Substitutions in an antibody Fv directed at the BEN domain of vaccinia virus protein OPG067

The target, the OPG067 BEN domain: EEDTLFIKQMVEQCVTSQELVEKVLKILFRDLFKSGEYKAYRYDDDVENGFIGLDTLKLNIVHDIVEPCMPVRRPVAKILCKEMVNKYFENPLHII

The starting Fv: VH: EVQLVQSGAEVKKPGSSVKVSCKASGGTSKYHQDSWVRQAPGQGLEWMGVIIAEAGHIDYAQKFQGRVTITADESTSTAYMELSSLRSEDTAVYYCARYALLSDNGEVEYWGQGTLVTVSS VL: NFMLTQPHSVSESPGKTVTISCTRSSGDIGSNFVQWYQQRPGSAPTTVIYRNRHRASGVPDRFSGSIDSSSNSASLTISGLKTEDEADYYCQSLDRSVFTWVFGGGTKLTVL

Backbone model:
């Protein structure tokens, strides 16, 4: 699906795990960001606040790429990865 | 930026315990790692363990398993390392180090000034 | 469980380039990120390189880090050596199999 060499280069270029998550999300959810529809989405469904949960197959790919790069045990890495996804969807227009 | 200030030097007898504190100020990360590293006189760095208090996660180096206890008090932004059953070879400078897990500014560790613990009979 | 092996000491003249090696005894050096720390006498360590090759803030660009899979090692390279670079240098990586942070034995850099 994704080129192993491309992923390895992306991991090596990133200075933080947050940056890596953001790059992976820009690729996997490109159409949501282009259309502006990302504003309606978060990691989990949240009917009370009006958010639609992200595609779980794509989220699994995010986890598979990011978790091995984090210096924590897997349960903690999963929590942090979810937090990073939501952080980006809340404010994706980050000024460099 | 983060500043880590450790408790003062201690002189201990063999068989006793020591508890070193590490108070953090600054920083904006919700999740962080507080590690403990020691350095015997003239020797290299030796990792002892880590706590991620927000996640309830603690790991210890096998060498110290059963003798070391790492805790944190988030209300005072202070981590603690307690080493029991002290021996002369535990004489060392003990460092705390903090690493921000969700940082936009790079994943750089900040180190405390060190706490000398001397174990002598 | 793996060890990280560094030369005990290296020396070089001001203005020259030195490379400090960090060889992993088992498993792939590329499996986990390598960090490099500088420790001047009487001081706490400070980070110079993290995630294999990224410089910490305030570290001069004459410091660089690299990974070599064929020798299963990481390297810290310091070009344009200055007397202020005289320090002990430690590499570090995570042993994920036992979840232990491994330090190399340290290298004393002397600038003659």
């Amino acid at each position: 699906e994704e080129d192993t060499l491309f992923i390895k280069q992306m991991v090596e270029q990133c200075v933080t795990s947050q940056e890596l998550v953001e790059k992976v999300l820009k690729i996997l959810f490109r159409d949501l960001f282009k259309s502006g529809e990302y504003k309606a989405y978060r990691y989990d469904d949240d009917v009370e606040n009006g958010f639609i949960g992200l595609d779980t197959l794509k989220l699994n790919i995010v986890h598979d790429i990011v978790e091995p790069c984090m210096p924590v045990r897997r349960p903690v890495a999963k929590i942090l990865c979810k937090e990073m996804v939501n952080k980006y969807f809340e404010n994706p227009l980050h000024i460099i | 930026e983060v500043q880590l200030v450790q408790s003062g030097a201690e002189v201990k007898k063999p068989g006793s315990s020591v508890k070193v504190s590490c108070k953090a100020s600054g920083g904006t990360s919700k999740y962080h790692q507080d590690s403990w590293v020691r350095q015997a006189p003239g020797q290299g760095l030796e990792w002892m363990g880590v706590i991620i208090a927000e996640a309830g996660h603690i790991d210890y180096a096998q060498k110290f398993q059963g003798r070391v206890t790492i805790t944190a008090d988030e209300s005072t932004s202070t981590a603690y390392m307690e080493l029991s059953s002290l021996r002369s070879e535990d004489t060392a400078v003990y460092y705390c180090a903090r690493y921000a897990l969700l940082s936009d500014n790079g994943e750089v560790e900040y180190w405390g000034q060190g706490t000398l613990v001397t174990v002598s009979s | 469980n793996f060890m990280l092996t560094q030369p005990h000491s290296v020396s070089e003249s001001p203005g020259k380039t030195v490379t400090i090696s960090c060889t992993r005894s088992s498993g792939d050096i590329g499996s986990n990120f390598v960090q490099w720390y500088q420790q001047r006498p009487g001081s706490a360590p400070t980070t110079v390189i993290y995630r294999n090759r990224h410089r910490a803030s305030g570290v001069p660009d004459r410091f660089s880090g690299s990974i070599d899979s064929s020798s299963n090692s990481a390297s810290l390279t310091i070009s344009g050596l200055k007397t202020e670079d005289e320090a002990d240098y430690y590499c570090q990586s995570l042993d994920r199999s036992v979840f232990t942070w491994v330090f190399g034995g340290g290298t004393k850099l002397t600038v003659l």

The site is largely helical, with two loop segments, Cys14 to Thr16 and Met70 to Arg73. Both antibody chains gather around target Pro71. VH also covers the helix bearing Leu80, Met84 and Lys87, while VL meets the stretch from Val11 to Thr16. Binder residues are marked VH or VL, unmarked residues belong to the target, and numbering is sequential along each chain. All structures and binding effects here are inferred by computation, and none is measured.

The first mutant combines VH Gln33Ile and VL Tyr50Met. The glutamine, in CDR-H1, grazes Pro71 and Val72, and the framework tyrosine grazes Val15. The pair is computed to be unfavorable. VH Ile33 packs against Pro71 and Val72, but VH Leu101 loses those same partners, and VL Met50 finds no lasting contact. The isoleucine may simply displace a neighbor, though the two substitutions cannot be separated.

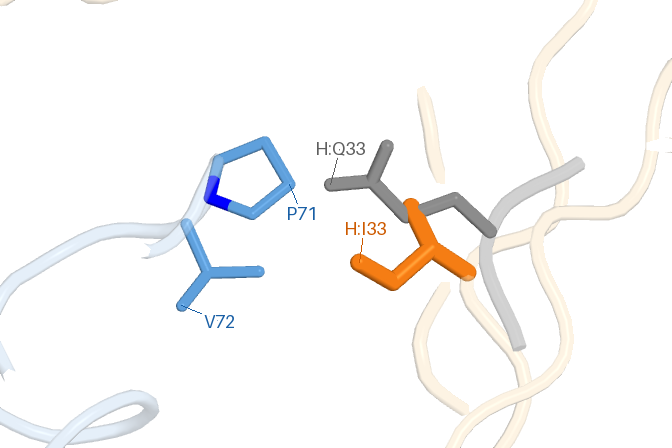
VH Gln33Ile beside Pro71 and Val72, with the old side chain gray, the new one orange and target residues blue. Only one of the repeated predictions is pictured each time, with dashes for its possible hydrogen bonds; the text follows the consensus of the predictions, so the two can differ.

VL His54Tyr alters a CDR-L2 histidine that hydrogen-bonds to the backbone of Glu12 and Cys14 and rests on Val15. The mutant is less likely to bind, by the model. Tyrosine bonds to the backbone of Glu12 and Gln13 instead, while VH Tyr99 and VH Leu101 leave Pro71. The longer side chain probably shifts how the Fv sits.

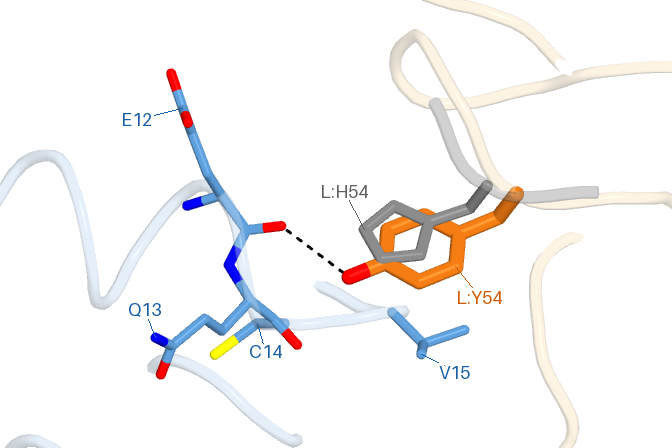
VL His54Tyr with target Glu12, Gln13, Cys14 and Val15.

In CDR-H3, VH Leu102Ile changes a residue lying against Leu80 and Met84. The calculation favors it, and this becomes the parent sequence. Isoleucine keeps both contacts, and the backbone of VH Ser103 gains a hydrogen bond to Thr16, although the salt bridge from VH Lys30 to Glu83 goes. Branching nearer the backbone may settle the loop while preserving its hydrophobic fit.

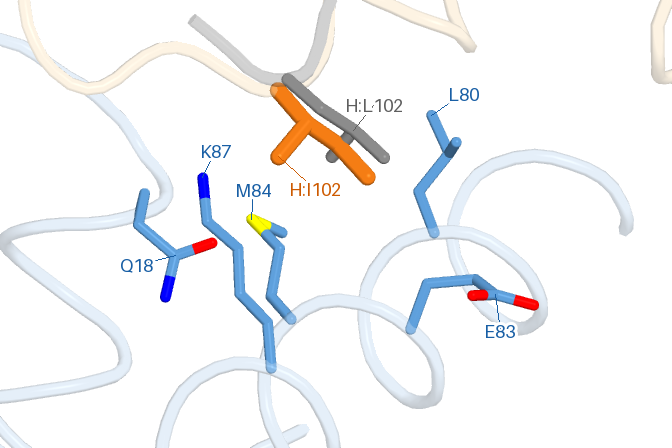
VH Leu102Ile near target Leu80, Glu83, Met84 and Lys87.

VL His54Thr revisits the histidine, which now touches Gln13 as well as Val15 and retains its backbone bonds. The substitution is expected to reduce affinity greatly. Threonine keeps only the Val15 contact, presumably being too short to bridge Glu12 and Cys14. Taken with the tyrosine result, this suggests that histidine has the reach and geometry this backbone requires.

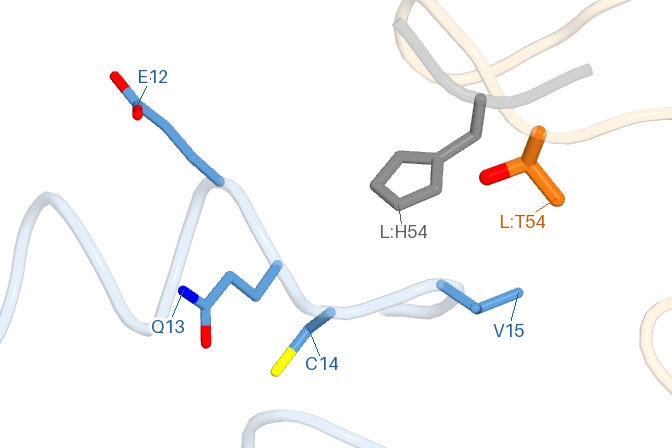
VL His54Thr alongside target Glu12 through Val15.

VL Trp101Phe changes a CDR-L3 ring that packs against Pro71. It is computed to be slightly favorable and joins the parent sequence. Phenylalanine still meets the proline, while VH Ala55 loses Val76. A smaller aromatic face seems sufficient, but the contacts do not explain the gain.

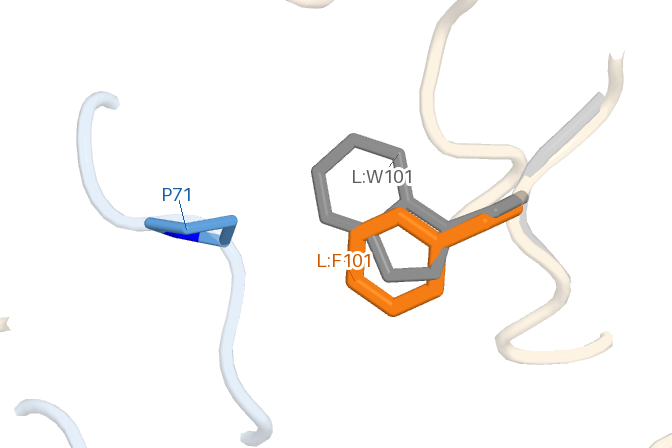
VL Trp101Phe beside target Pro71.

VH Gly106Phe puts a side chain on a CDR-H3 residue that only skims Val15 and Thr16. Predicted binding is about the same, so the glycine stays. The ring also just skims those residues, and contacts elsewhere are both gained and lost. There appears to be room here, but no pocket to fill.

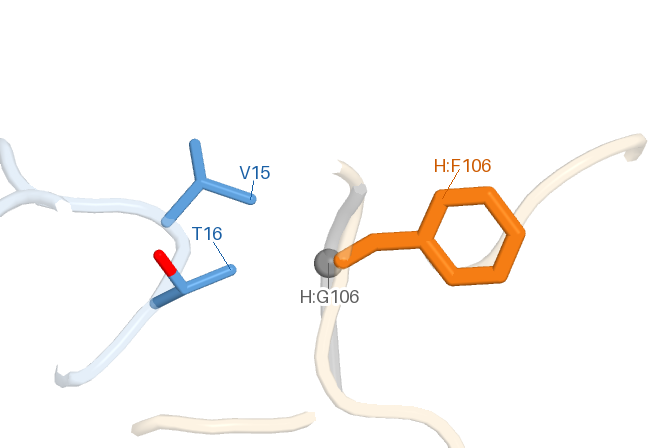
VH Gly106Phe near target Val15 and Thr16.

The next mutant pairs VH Tyr31Phe with VH Asn105Tyr. The CDR-H1 tyrosine lies on Leu80 and Glu83, and the CDR-H3 asparagine brushes Thr16. The calculation is indifferent, and neither is retained. VH Phe31 keeps the same packing, suggesting that the ring matters more than the hydroxyl. VH Tyr105 reaches target Ile96 without evident net benefit.

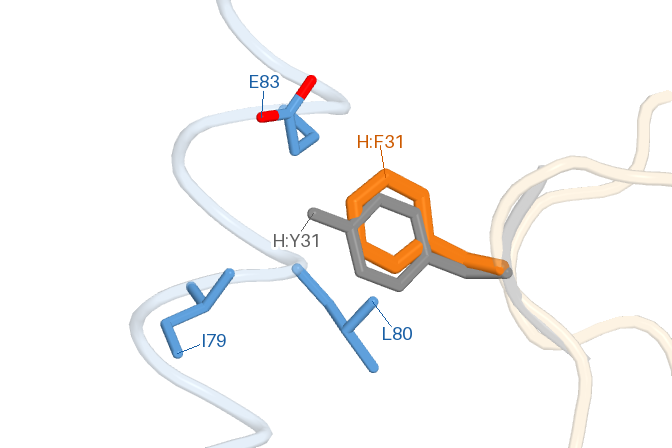
VH Tyr31Phe with target Ile79, Leu80 and Glu83.

VH Asp104Pro is then combined with VH Asn105Tyr. The aspartate forms a salt bridge with Lys87 but also sits near the like charge of Glu22, while the asparagine is at the edge of Thr16. This mutant is disfavored by the calculation. Neither new residue holds a contact, and VH Ser103 loses its bond to Thr16. The missing salt bridge or a constrained loop could be responsible, though this pair alone cannot assign the cost.

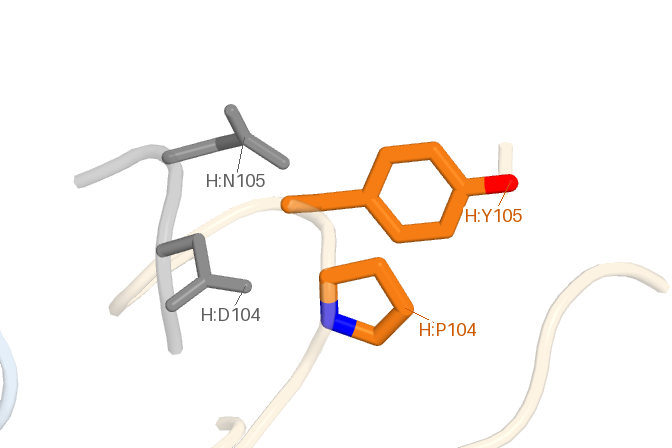
VH Asp104Pro and VH Asn105Tyr, with the previous binder superimposed on the new pose.

VL Arg96Trp replaces a CDR-L3 arginine that hydrogen-bonds to the backbone of Pro68, Met70 and Val72. It is expected to reduce affinity. Tryptophan merely leans on Val72, and VH Ile102 loses Leu80. A guanidinium group can donate to several carbonyls at once, an arrangement that an indole probably cannot replace with packing.

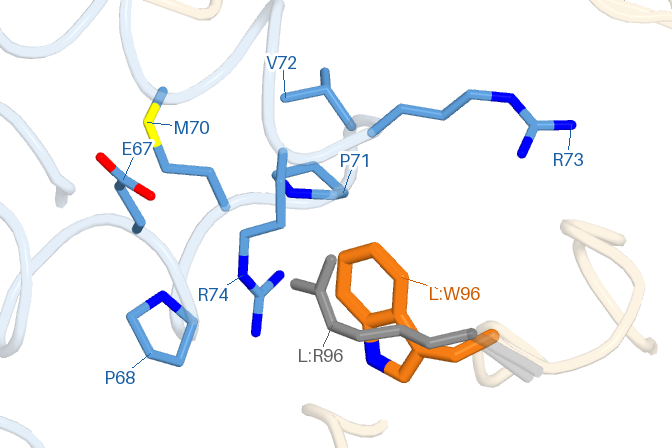
VL Arg96Trp among target residues including Pro68, Met70 and Val72.

VH Asp104Pro now appears alone, again at the aspartate between Lys87 and Glu22. It is computed to be unfavorable. Proline makes no stable contact, and VH Glu107 loses its hold on Thr16 and the Ser17 backbone. The substitution is therefore costly by itself, although loss of charge and altered loop shape remain equally plausible causes.

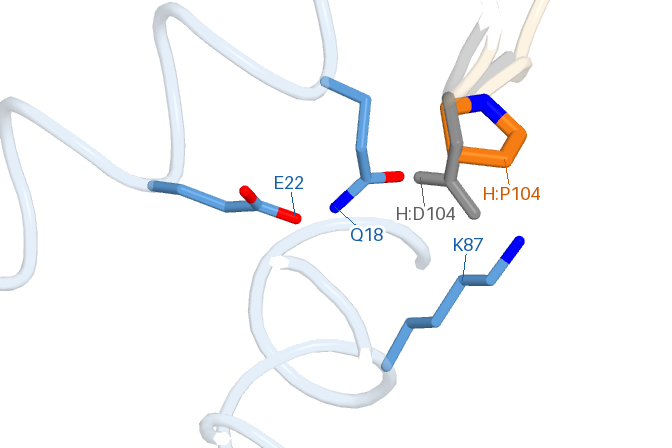
VH Asp104Pro with target Gln18, Glu22 and Lys87.

VL Arg96Val returns to the arginine that bonds to the backbone around Pro71. This mutant is far less likely to bind, by the model. No reliable pose emerges, so there are no new contacts to interpret. Both a large and a small hydrophobic replacement fare poorly, which points to the arginine's hydrogen bonds as the important feature.

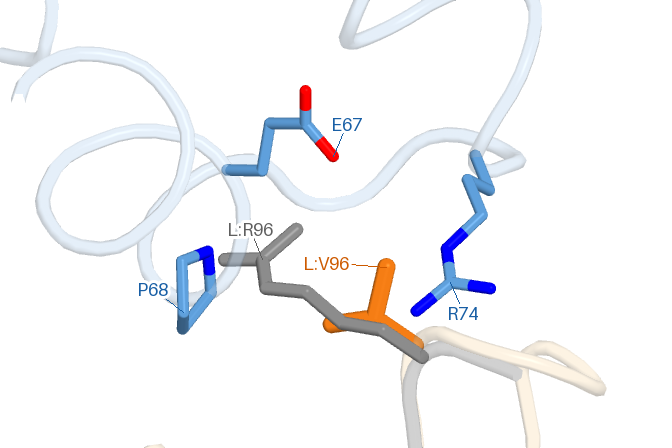
VL Arg96Val near target Glu67, Pro68 and Arg74, with the previous binder overlaid on the new pose.

VH Gln33Ser and VH Ile102Asp come together. In the current parent sequence, the glutamine hydrogen-bonds to the Pro71 backbone and the isoleucine covers Leu80 and Met84. The pair is strongly disfavored by the calculation. The Fv cannot be placed with confidence. A carboxylate on that hydrophobic patch is a likely problem, but the serine may contribute too.

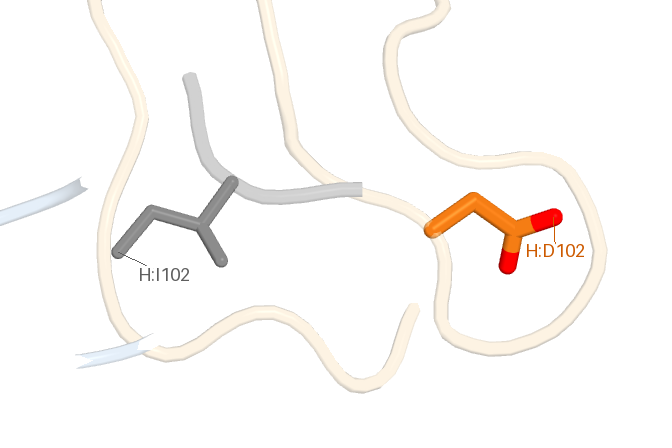
VH Ile102Asp, with the previous binder superimposed on the new pose.

VH Gln33Met changes only the glutamine bonded to the Pro71 backbone. Expected affinity is essentially unchanged, and the parent sequence stands. Methionine makes only glancing contact with Pro71, while VH Ala55 regains Val76. The glutamine's hydrogen bond thus looks dispensable, which casts more suspicion on the aspartate in the preceding mutant.

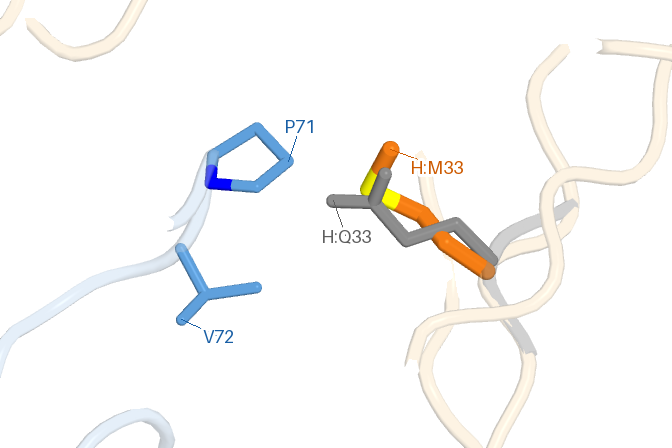
VH Gln33Met beside target Pro71 and Val72.

In CDR-L1, VL Phe33Pro replaces a ring seated on Val11 and Cys69. It is computed to be highly unfavorable. Proline has no persistent contact, and across the interface VH Ser103 and VH Glu107 let go of Thr16. The ring probably anchors VL on this nonpolar patch, though proline might also distort the loop.

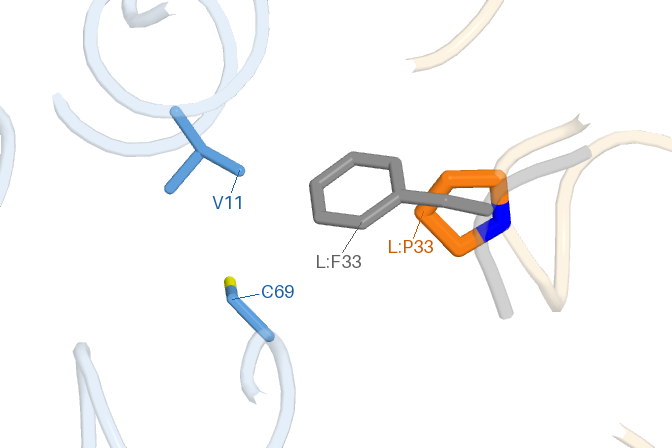
VL Phe33Pro with target Val11 and Cys69.

Another CDR-H3 mutant combines VH Tyr99Arg and VH Asn105Tyr. The original tyrosine packs against Pro71, and the asparagine lightly touches Thr16. The pair is expected to enhance affinity slightly, and both enter the parent sequence. VH Arg99 still lies on Pro71, plausibly through its methylene chain, and VH Tyr105 remains marginal to Thr16. The contacts offer no explanation, and neither substitution can take sole credit.

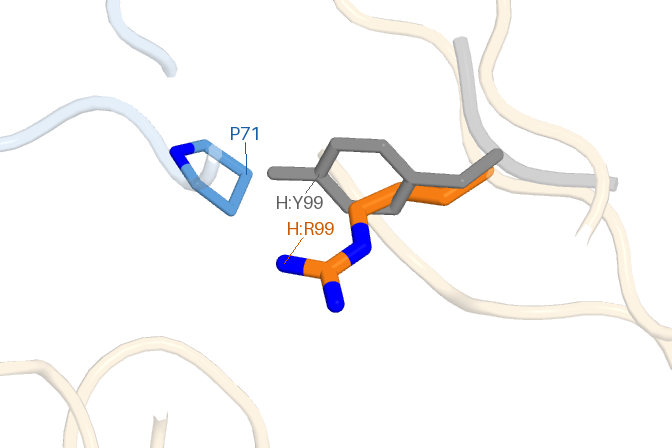
VH Tyr99Arg beside target Pro71.

VH Tyr31Phe is next made alone, at the ring lying over Leu80 and Glu83. It is computed to be neutral and is not kept. The ring's packing persists, while CDR-H3 gains contacts with target His94 and Ile95 and CDR-L2 loses some with Glu12 and Gln13. Again the hydroxyl seems to add little.

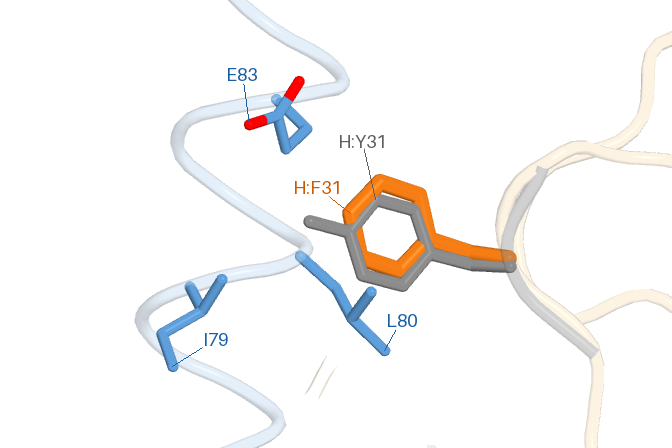
VH Tyr31Phe against target Ile79, Leu80 and Glu83.

VH Ile102Phe is paired with VL Arg53Lys. The isoleucine sits on Leu80 and Met84, and the CDR-L2 arginine packs against Glu12 and bonds to its backbone. The model makes this mutant less likely to bind. VH Phe102 contacts Glu83, Met84 and Lys87 but leaves Leu80, and VL Lys53 keeps the packing without the bond. The ring may be too bulky for the isoleucine's place, although either substitution could contribute.

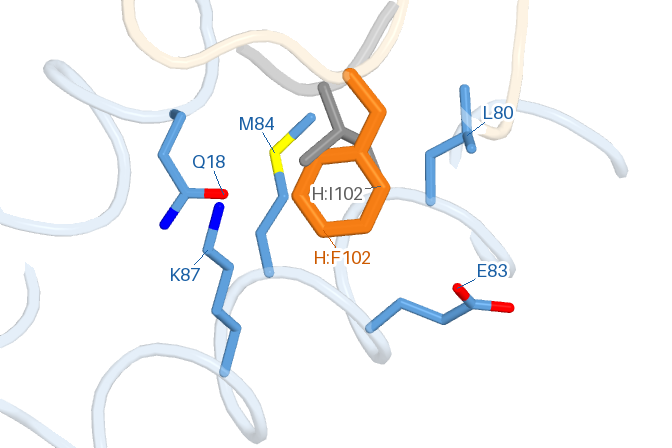
VH Ile102Phe near target Leu80, Glu83, Met84 and Lys87.

VL Asp28Ser is also tried with VL Arg53Lys. The CDR-L1 aspartate has no regular partner on the target, and the arginine engages Glu12 as before. Predicted binding hardly moves, and neither is adopted. VL Ser28 stays clear of the target, and VL Lys53 again lacks the backbone bond. Lysine seems tolerable, which suggests, without isolating it, that VH Phe102 accounts for the preceding loss.

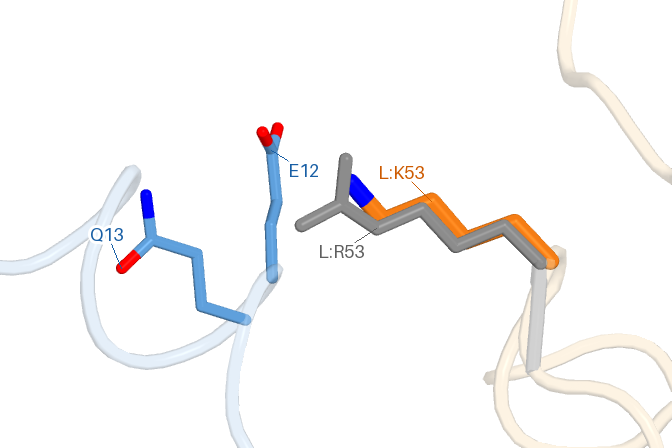
VL Arg53Lys with target Glu12 and Gln13.

The best design carries VH Tyr99Arg, VH Leu102Ile, VH Asn105Tyr and VL Trp101Phe. By the model, it is far more likely to bind than the starting Fv, and its interface is predicted with confidence.

Its sequence: VH: EVQLVQSGAEVKKPGSSVKVSCKASGGTSKYHQDSWVRQAPGQGLEWMGVIIAEAGHIDYAQKFQGRVTITADESTSTAYMELSSLRSEDTAVYYCARRALISDYGEVEYWGQGTLVTVSS VL: NFMLTQPHSVSESPGKTVTISCTRSSGDIGSNFVQWYQQRPGSAPTTVIYRNRHRASGVPDRFSGSIDSSSNSASLTISGLKTEDEADYYCQSLDRSVFTFVFGGGTKLTVL

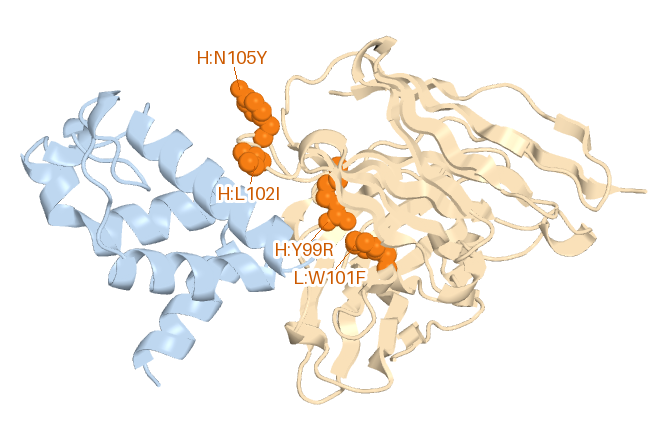
The final complex, with the target pale blue, the binder pale orange and side chains that differ from the start as orange spheres.

The predictions favor a binder that satisfies the target's exposed backbone and covers its small hydrophobic patches. The backbone is best served by arginine at VL 96, for Pro68, Met70 and Val72, and histidine at VL 54, for Glu12 and Cys14. The patches suit phenylalanine at VL 33, over Val11 and Cys69, and a compact branched aliphatic residue, preferably isoleucine, at VH 102, over Leu80 and Met84. Either tyrosine or phenylalanine serves at VH 31. Pro71 stays enclosed by both chains, with phenylalanine slightly preferred to tryptophan at VL 101, and aspartate at VH 104 pairs with Lys87.

The calculations argue against hydrophobic replacements for VL Arg96, longer or shorter substitutes for VL His54, and proline at VL 33 or VH 104. Less certainly, they disfavor negative charge or aromatic bulk at VH 102. Added bulk at VH 106 brings no predicted benefit, and the favored substitutions all preserve the packing their positions already provide.